The target was the thiol:disulfide interchange protein DsbD N-terminal domain-containing protein from a Flavobacteriales bacterium.

Target sequence: MRDVLQSLLLGLCACCSGMAMAGGPVTWTFAAKPAGNDTVQLLLTATCEQGWHIYALALPSDEGPLPTMVQVEPQAAFRLVGAPLEPKPVEAFDPNFGVAVRYHDGAITITQPLLRKTAQAFPVEGAVEYMACNDKTCLPPRTVTFTVDVPRSK

Starting minibinder sequence: DLVERLFRLAQTDPRAFRRELMRAFRRLRRRDSDEAARFVSALTRRLGLIDEPFIPKDEAFRYMLELTKNKDDSPIDFEEVRRRARQ

Modelled complex:
Amino acid sequence: MRDVLQSLLLGLCACCSGMAMAGGPVTWTFAAKPAGNDTVQLLLTATCEQGWHIYALALPSDEGPLPTMVQVEPQAAFRLVGAPLEPKPVEAFDPNFGVAVRYHDGAITITQPLLRKTAQAFPVEGAVEYMACNDKTCLPPRTVTFTVDVPRSK
Amino acid sequence: DLVERLFRLAQTDPRAFRRELMRAFRRLRRRDSDEAARFVSALTRRLGLIDEPFIPKDEAFRYMLELTKNKDDSPIDFEEVRRRARQ
């Protein structure tokens, strides 16, 4: 589903121009970018509304919010290369949980490197699970599934 | 039994309860998000917060959130957890 529903949905919403956020203060977009030497970067971009944030992939405490988690479905067309990479997060005290955390706000991109194993195009399927909070409240964890097409190699 | 151990911790050591619940939830979630939701549903029933044999995954995650947000050693206020999770 794209965004919830879907992308699909172009022209259909009567004008995708003002594309609404899919049920929350964080919108995700997904893309794949060839990077040479059979490497492909899977790009997972979160855009947070002002005042809202998501949490880094690694957090300093077990007692706090859920870290963002990226899952990619395995398949023969590619291999994951290392763990997902994130920009430098903000370190802060989180009043919602009473512990130190690391978080992202604004627009940030998480990158999962892949090594393609075929010259053919292939889809990459997966999900991101995340928790969004602002200074006063948190929303329950959510999962956004994605499918991103990687084009044929030259 | 993990559910019974957490039930007892909720009564005796709220800080340890939060820590152990979150650790268990994160571990199960890495394997299977639906398994994590079933675990939270079972715990939520054992705590007396729901009577239903099944609740949707997003509702289970709301209960998990409210159960783990307690910031101090005060006894867990289960009526407040229920109220917030159903909002």
């Amino acid at each position: 589903m794209r965004d919830v529903l879907q992308s699909l949905l172009l022209g259909l919403c009567a004008c995708c121009s003002g594309m609404a956020m899919a049920g929350g203060p964080v919108t995700w977009t997904f893309a794949a970018k060839p990077a040479g030497n059979d490497t492909v970067q899977l790009l997972l971009t979160a855009t947070c509304e002002q005042g809202w944030h998501i949490y880094a992939l690694a957090l300093p405490s077990d007692e706090g919010p859920l870290p963002t988690m990226v899952q990619v479905e395995p398949q023969a067309a590619f291999r994951l290369v290392g763990a997902p990479l994130e920009p430098k997060p903000v370190e802060a005290f989180d009043p919602n949980f009473g512990v130190a955390v690391r978080y992202h706000d604004g627009a940030i991109t998480i990158t999962q490197p892949l090594l393609r194993k075929t010259a053919q195009a292939f889809p990459v399927e997966g999900a991101v699970e995340y928790m969004a909070c602002n200074d006063k409240t948190c929303l329950p964890p959510r999962t956004v599934t994605f499918t991103v097409d990687v084009p044929r190699s030259k | 039994d993990l559910v019974e151990r957490l039930f007892r911790l909720a009564q005796t050591d709220p800080r340890a309860f939060r820590r152990e619940l979150m650790r268990a939830f994160r571990r199960l979630r890495r394997r299977d998000s639906d398994e994590a939701a079933r675990f939270v549903s079972a715990l939520t029933r054992r705590l007396g917060l729901i009577d239903e044999p099944f609740i949707p995954k997003d509702e289970a995650f709301r209960y998990m959130l409210e159960l783990t947000k307690n910031k101090d050693d005060s006894p867990i206020d289960f009526e407040e957890v229920r109220r917030r999770a159903r909002q």

All structures and binding effects described here are computed predictions, not experimental findings.

## F61I/L65Y

For the binder carrying F61I/L65Y, predicted association was disfavored relative to the starting design. In binder helix 4, Phe61 had rested on target Pro141, and Leu65 on target Phe97, Met131 and Cys138. The variant could not be placed with confidence. Losing a ring at 61 or adding a hydroxyl at 65 may have suited this nonpolar patch poorly.

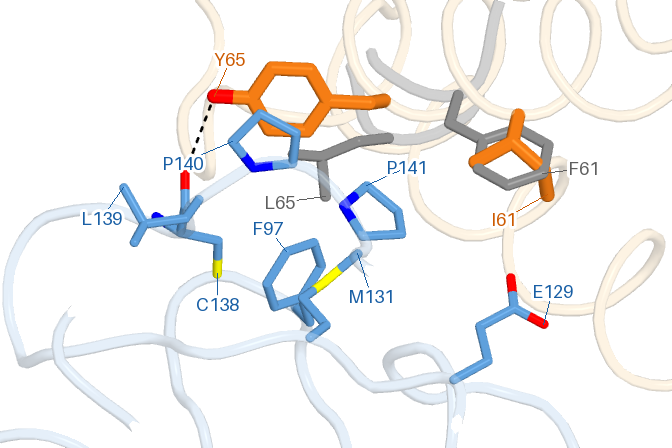
F61I/L65Y near target Phe97, Met131, Cys138 and Pro141, with old side chains gray, new ones orange and target residues blue. These views use one predicted model apiece and draw its polar contacts as dashes; the discussion ignores those that don't recur across predictions.

## F7Y/T12S

Variant F7Y/T12S was predicted to preserve affinity. Neither helix 1 position had a steady target contact before or after. A salt bridge appeared between binder Arg23 and target Asp62 without evident benefit, and the starting design remained the current lead.

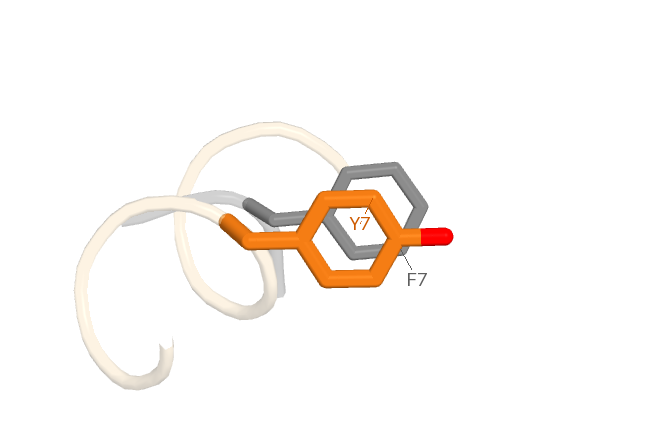
F7Y, with no target residue close enough to be drawn.

## D58N/K71E

Variant D58N/K71E behaved as a compromised binder in the model. Binder Asp58 in helix 4 had only grazed target Pro140, and Lys71, in a binder loop, had grazed target Phe97. Such light contacts do not explain why the pose became uncertain.

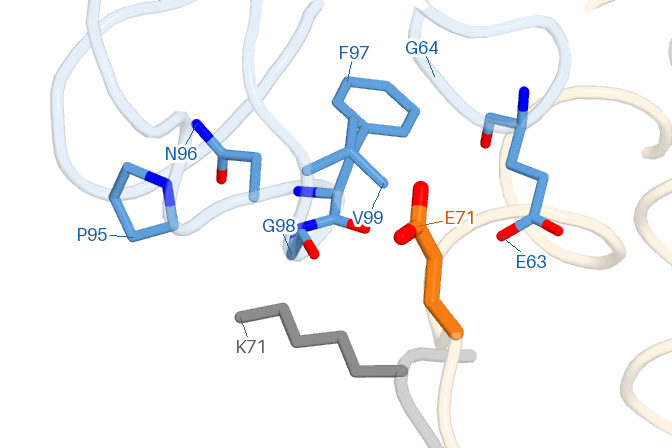
K71E laid onto the earlier pose, near target Asn96 and Phe97.

## R26N

The binder with R26N was a weaker predicted hit than the current lead. Arg26 in binder helix 2 had lain against target Asp62, Leu66 and Pro67 and hydrogen-bonded to the backbone of Pro65. No reliable pose emerged, perhaps because the shorter asparagine could not span that loop in this arrangement.

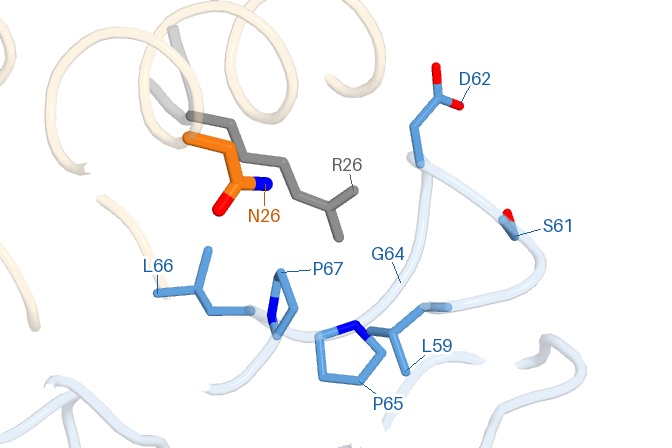
R26N near target Asp62, Pro65, Leu66 and Pro67.

## E66Y

Placed in the current lead, E66Y appeared unfavorable to predicted binding. Glu66 in binder helix 4 had no steady target contact and the variant had no dependable pose, so contacts offer no explanation.

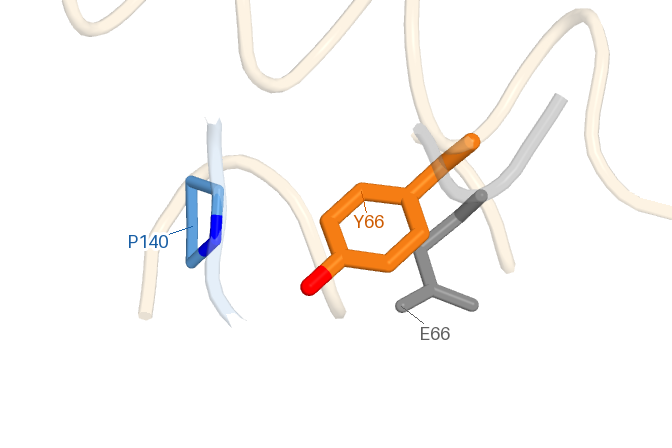
E66Y near target Pro140.

## M64L/L65F

With M64L/L65F, predicted association was strongly favored over the current lead. In binder helix 4, Met64 had touched target Leu66 and Pro141, whereas Leu64 made no steady contact. Phe65 kept the leucine's contacts with target Met131 and Cys138, left Phe97, and added Leu139, Pro140 and Pro141. A broad ring plausibly covers this nonpolar stretch better, although neither swap was tested alone.

The pose also shifted. Binder Lys57 gained a salt bridge to target Glu129, and binder Arg26 and Asp58 hydrogen-bonded to the backbones of target Asp62 and Thr143, respectively. Losses included the salt bridge from binder Arg15 to target Glu63. This variant became the current lead.

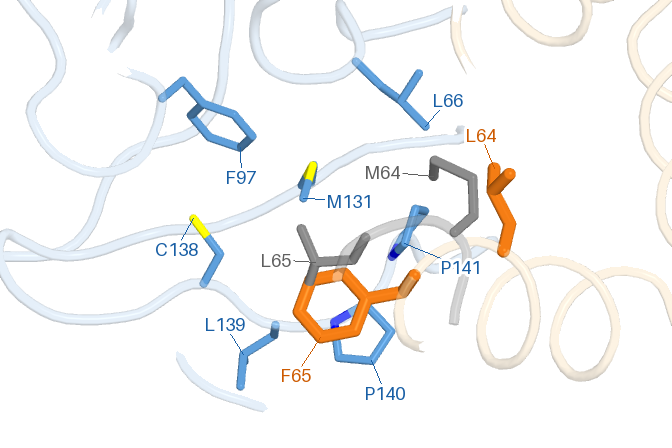
M64L/L65F near target Leu66, Met131 and Cys138 through Pro141.

## F61Y/F65Y

Variant F61Y/F65Y was predicted to lower affinity. Binder Tyr61 kept the phenylalanine's contacts with target Glu129 and Pro141 and added a hydrogen bond to Glu129. Binder Tyr65 bonded to the backbone of target Cys138 but lost Pro141, and binder Asp58 lost its bond to target Thr143. The new hydrogen bonds may not have repaid the lost contacts and the cost of taking hydroxyls out of water.

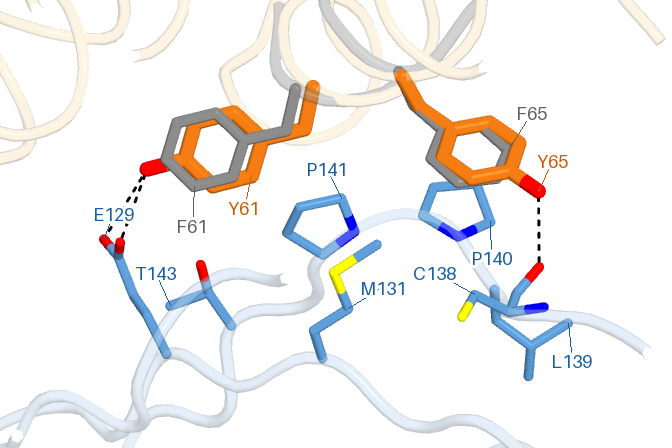
F61Y/F65Y near target Glu129, Cys138 and Pro141.

## R29K/R30F

Variant R29K/R30F was modelled as a severely compromised binder. In binder helix 2, Arg29 had formed a salt bridge with target Glu129, hydrogen-bonded to the Pro67 backbone and leaned on Met69. Binder Arg30 had paired with target Asp62. The variant had no reliable pose, plausibly because lysine offers fewer hydrogen bonds and phenylalanine no charge.

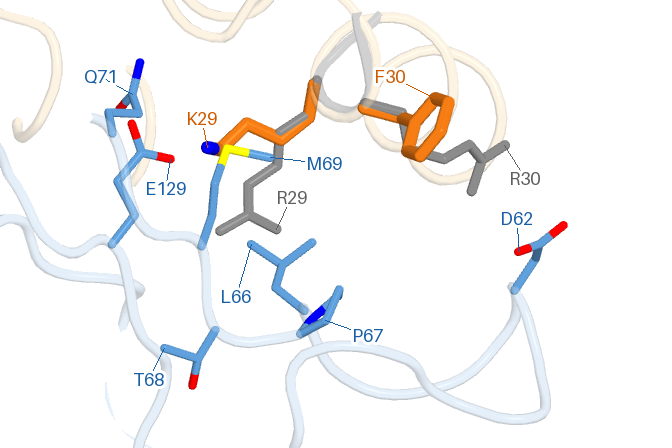
R29K/R30F laid onto the earlier pose, near target Asp62, Pro67, Met69 and Glu129.

## S33K

The binder with S33K was a far weaker predicted hit than the current lead. In binder helix 3, a hydrogen bond from Ser33 to target Glu129 became a salt bridge from Lys33. However, the pose moved: binder Arg29 lost its hold on target Pro67 and Met69, and binder Phe25 left target Leu66. The long lysine may have crowded an acid that already had two basic partners.

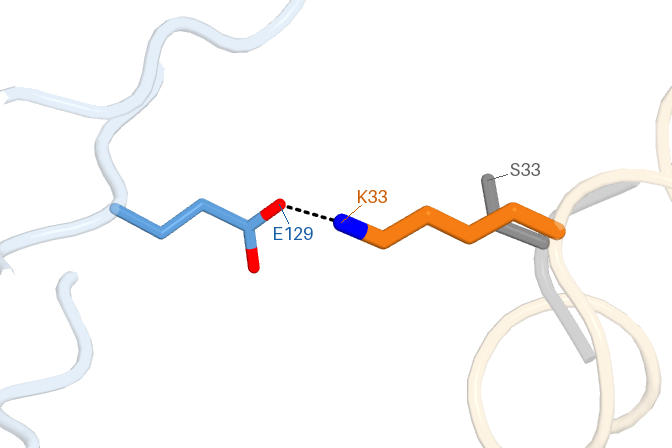
S33K near target Glu129, with the old binder laid onto the new pose.

## S41T

In the model, S41T seemed favorable to binding. Neither serine nor threonine at this position in binder helix 3 touched the target steadily, so contacts do not account for the gain. The swap was carried into the current lead.

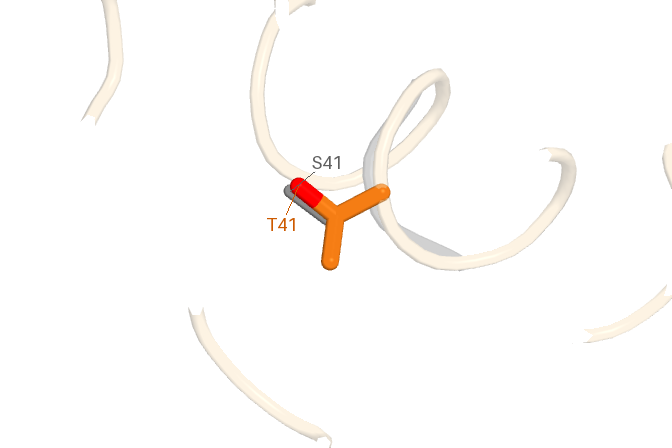
S41T, with no target residue close enough to be drawn.

## R29K

For the binder carrying R29K, predicted association was strongly disfavored relative to the current lead. Binder Arg29 had lain against target Leu66 and Met69 while engaging both Glu129 and the Pro67 backbone. Lysine kept the charge, yet this swap alone left the pose uncertain. Arginine's longer reach and forked guanidinium group were probably needed to serve both partners.

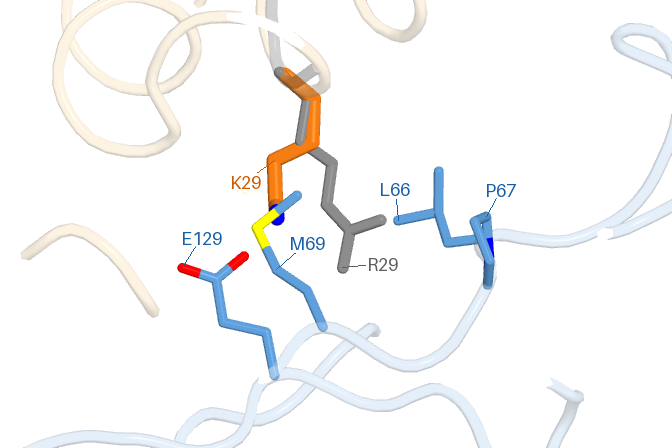
R29K laid onto the earlier pose, near target Leu66, Pro67, Met69 and Glu129.

## R29W/F65Q

Variant R29W/F65Q was predicted to lower affinity sharply and could not be confidently positioned. Tryptophan cannot reproduce the salt bridge from binder Arg29 to target Glu129, and polar glutamine is a poor substitute for binder Phe65 on target Met131 and Cys138 through Pro141. Either loss could have been responsible.

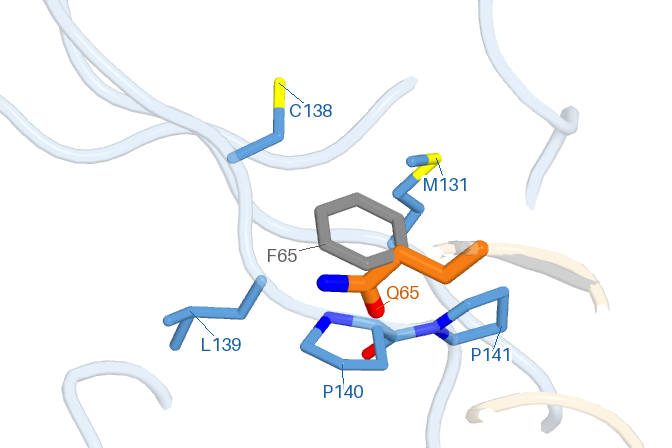
F65Q laid onto the earlier pose, near target Met131 and Cys138 through Pro141.

## R23N/K57H

Variant R23N/K57H behaved as a badly compromised binder in the prediction, with no trustworthy pose. Arg23 in binder helix 2 had only brushed target Glu63, while Lys57 in helix 4 had formed a salt bridge with target Glu129. Histidine is shorter and mostly neutral, making that bridge a likely casualty, though the effects were not separated.

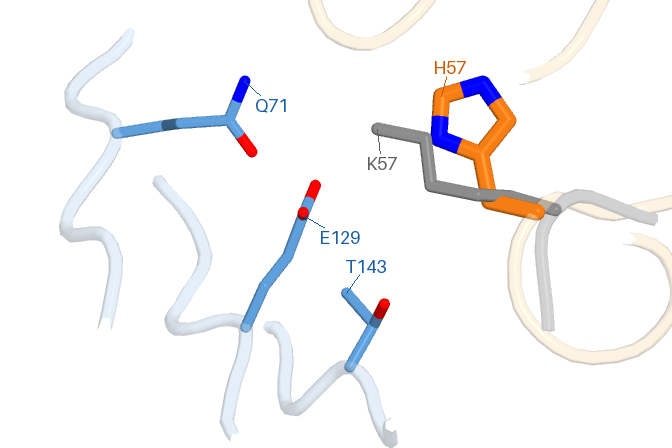
K57H laid onto the earlier pose, near target Gln71, Glu129 and Thr143.

## R26N/E66Y

The binder with R26N/E66Y was a stronger predicted hit than the current lead. Like the arginine before it, binder Asn26 hydrogen-bonded to the backbones of target Asp62 and Gly64, though it no longer touched Glu63. Binder Tyr66 settled on target Pro140, where glutamate had made no steady contact. Binder Arg19 and Met22 reached target Glu63, and binder Arg23 formed a backbone-to-backbone hydrogen bond with target Asp62. Binder Asp58 lost target Arg142 and Thr143.

Each swap had fared worse alone in the starting design. The pose adopted since then may have let a short amide reach the loop and a ring reach the proline, or the swaps may have needed each other. Both were carried forward.

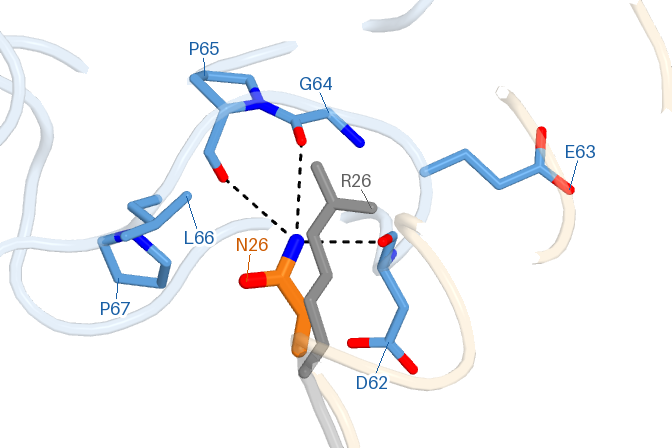
R26N near target Asp62, Glu63 and Gly64.

## K57Y

Introduced into the current lead, K57Y appeared highly unfavorable to predicted binding. Binder Lys57 had paired with target Glu129, whereas Tyr57 lay on target Pro140 in a different pose. Together with the histidine variant, this suggests that a positive charge here helped hold the binder in place.

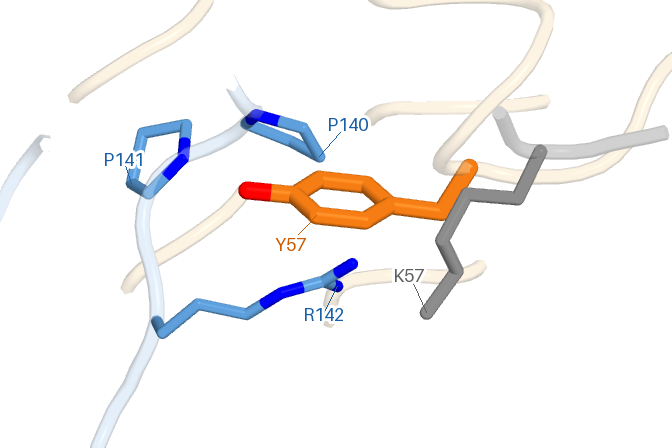
K57Y near target Pro140, Pro141 and Arg142, with the old binder laid onto the new pose.

## N26D/F65E

With N26D/F65E, predicted association was heavily disfavored relative to the current lead, and no dependable pose was found. Aspartate lacks the amide with which binder Asn26 could donate hydrogen bonds to the target backbone, and it might repel target Asp62. Glutamate replaced binder Phe65 with a charge facing a nonpolar patch. Both swaps may have contributed.

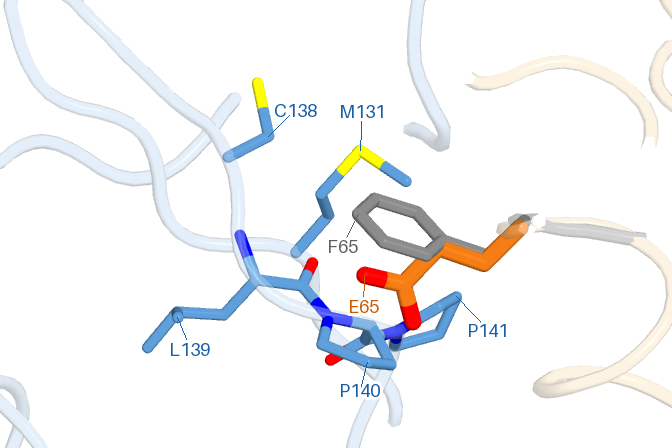
F65E laid onto the earlier pose, near target Met131 and Cys138 through Pro141.

## R19K/R23K

Variant R19K/R23K was predicted to preserve affinity. In binder helix 2, Lys19 touched target Glu63 as arginine had. Lys23 kept the contact and backbone hydrogen bond with target Asp62 and also reached Glu63. Neither contact seemed to require a guanidinium group, and the current lead was retained.

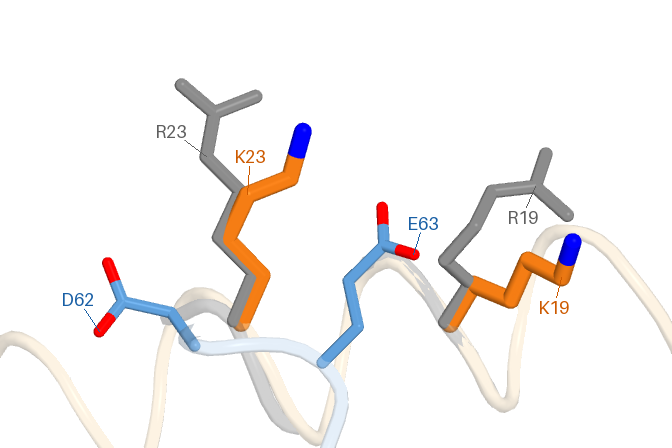
R19K/R23K near target Asp62 and Glu63.

## What the predictions favor

The best design carried R26N, S41T, M64L, L65F and E66Y. It had a confidently modelled interface and was predicted to bind far better than the starting design.

Final sequence: DLVERLFRLAQTDPRAFRRELMRAFNRLRRRDSDEAARFVTALTRRLGLIDEPFIPKDEAFRYLFYLTKNKDDSPIDFEEVRRRARQ

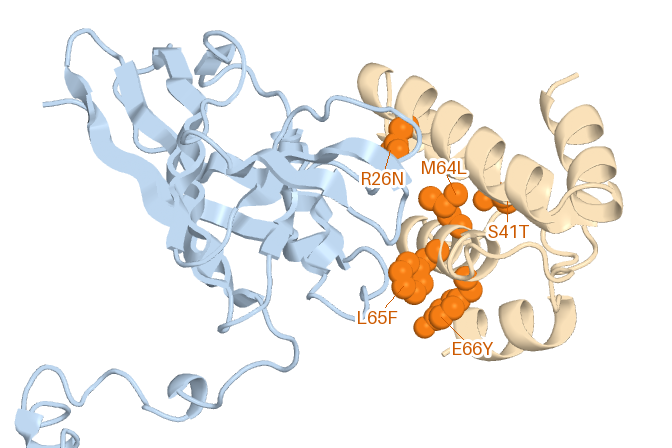
The final complex, with the target pale blue, the binder pale orange and side chains that differ from the start as orange spheres.

On the target's nonpolar patch, the predictions favor aromatic rings from binder helix 4: Phe65 over Met131 and Cys138 through Pro141, Phe61 against Leu66 and Pro141, and Tyr66 on Pro140. Binder Phe25 adds cover on target Leu66. Every variant with tyrosine, glutamine or glutamate at binder position 65 fared worse, though each carried a second swap.

Around target Glu129, they favor arginine specifically at binder position 29, where it also holds the target Pro67 backbone, along with lysine at 57 and a small serine at 33. The target's acidic loop from Asp62 to Gly64 suits a hydrogen-bond donor at binder position 26 and basic neighbors, with Arg27 and Arg30 pairing with Asp62. Binder positions 19 and 23 accept lysine or arginine.

The predictions argue against polar groups at binder position 65, loss of the positive charge at 57, and an added salt bridge to target Glu129 that comes at the cost of existing contacts.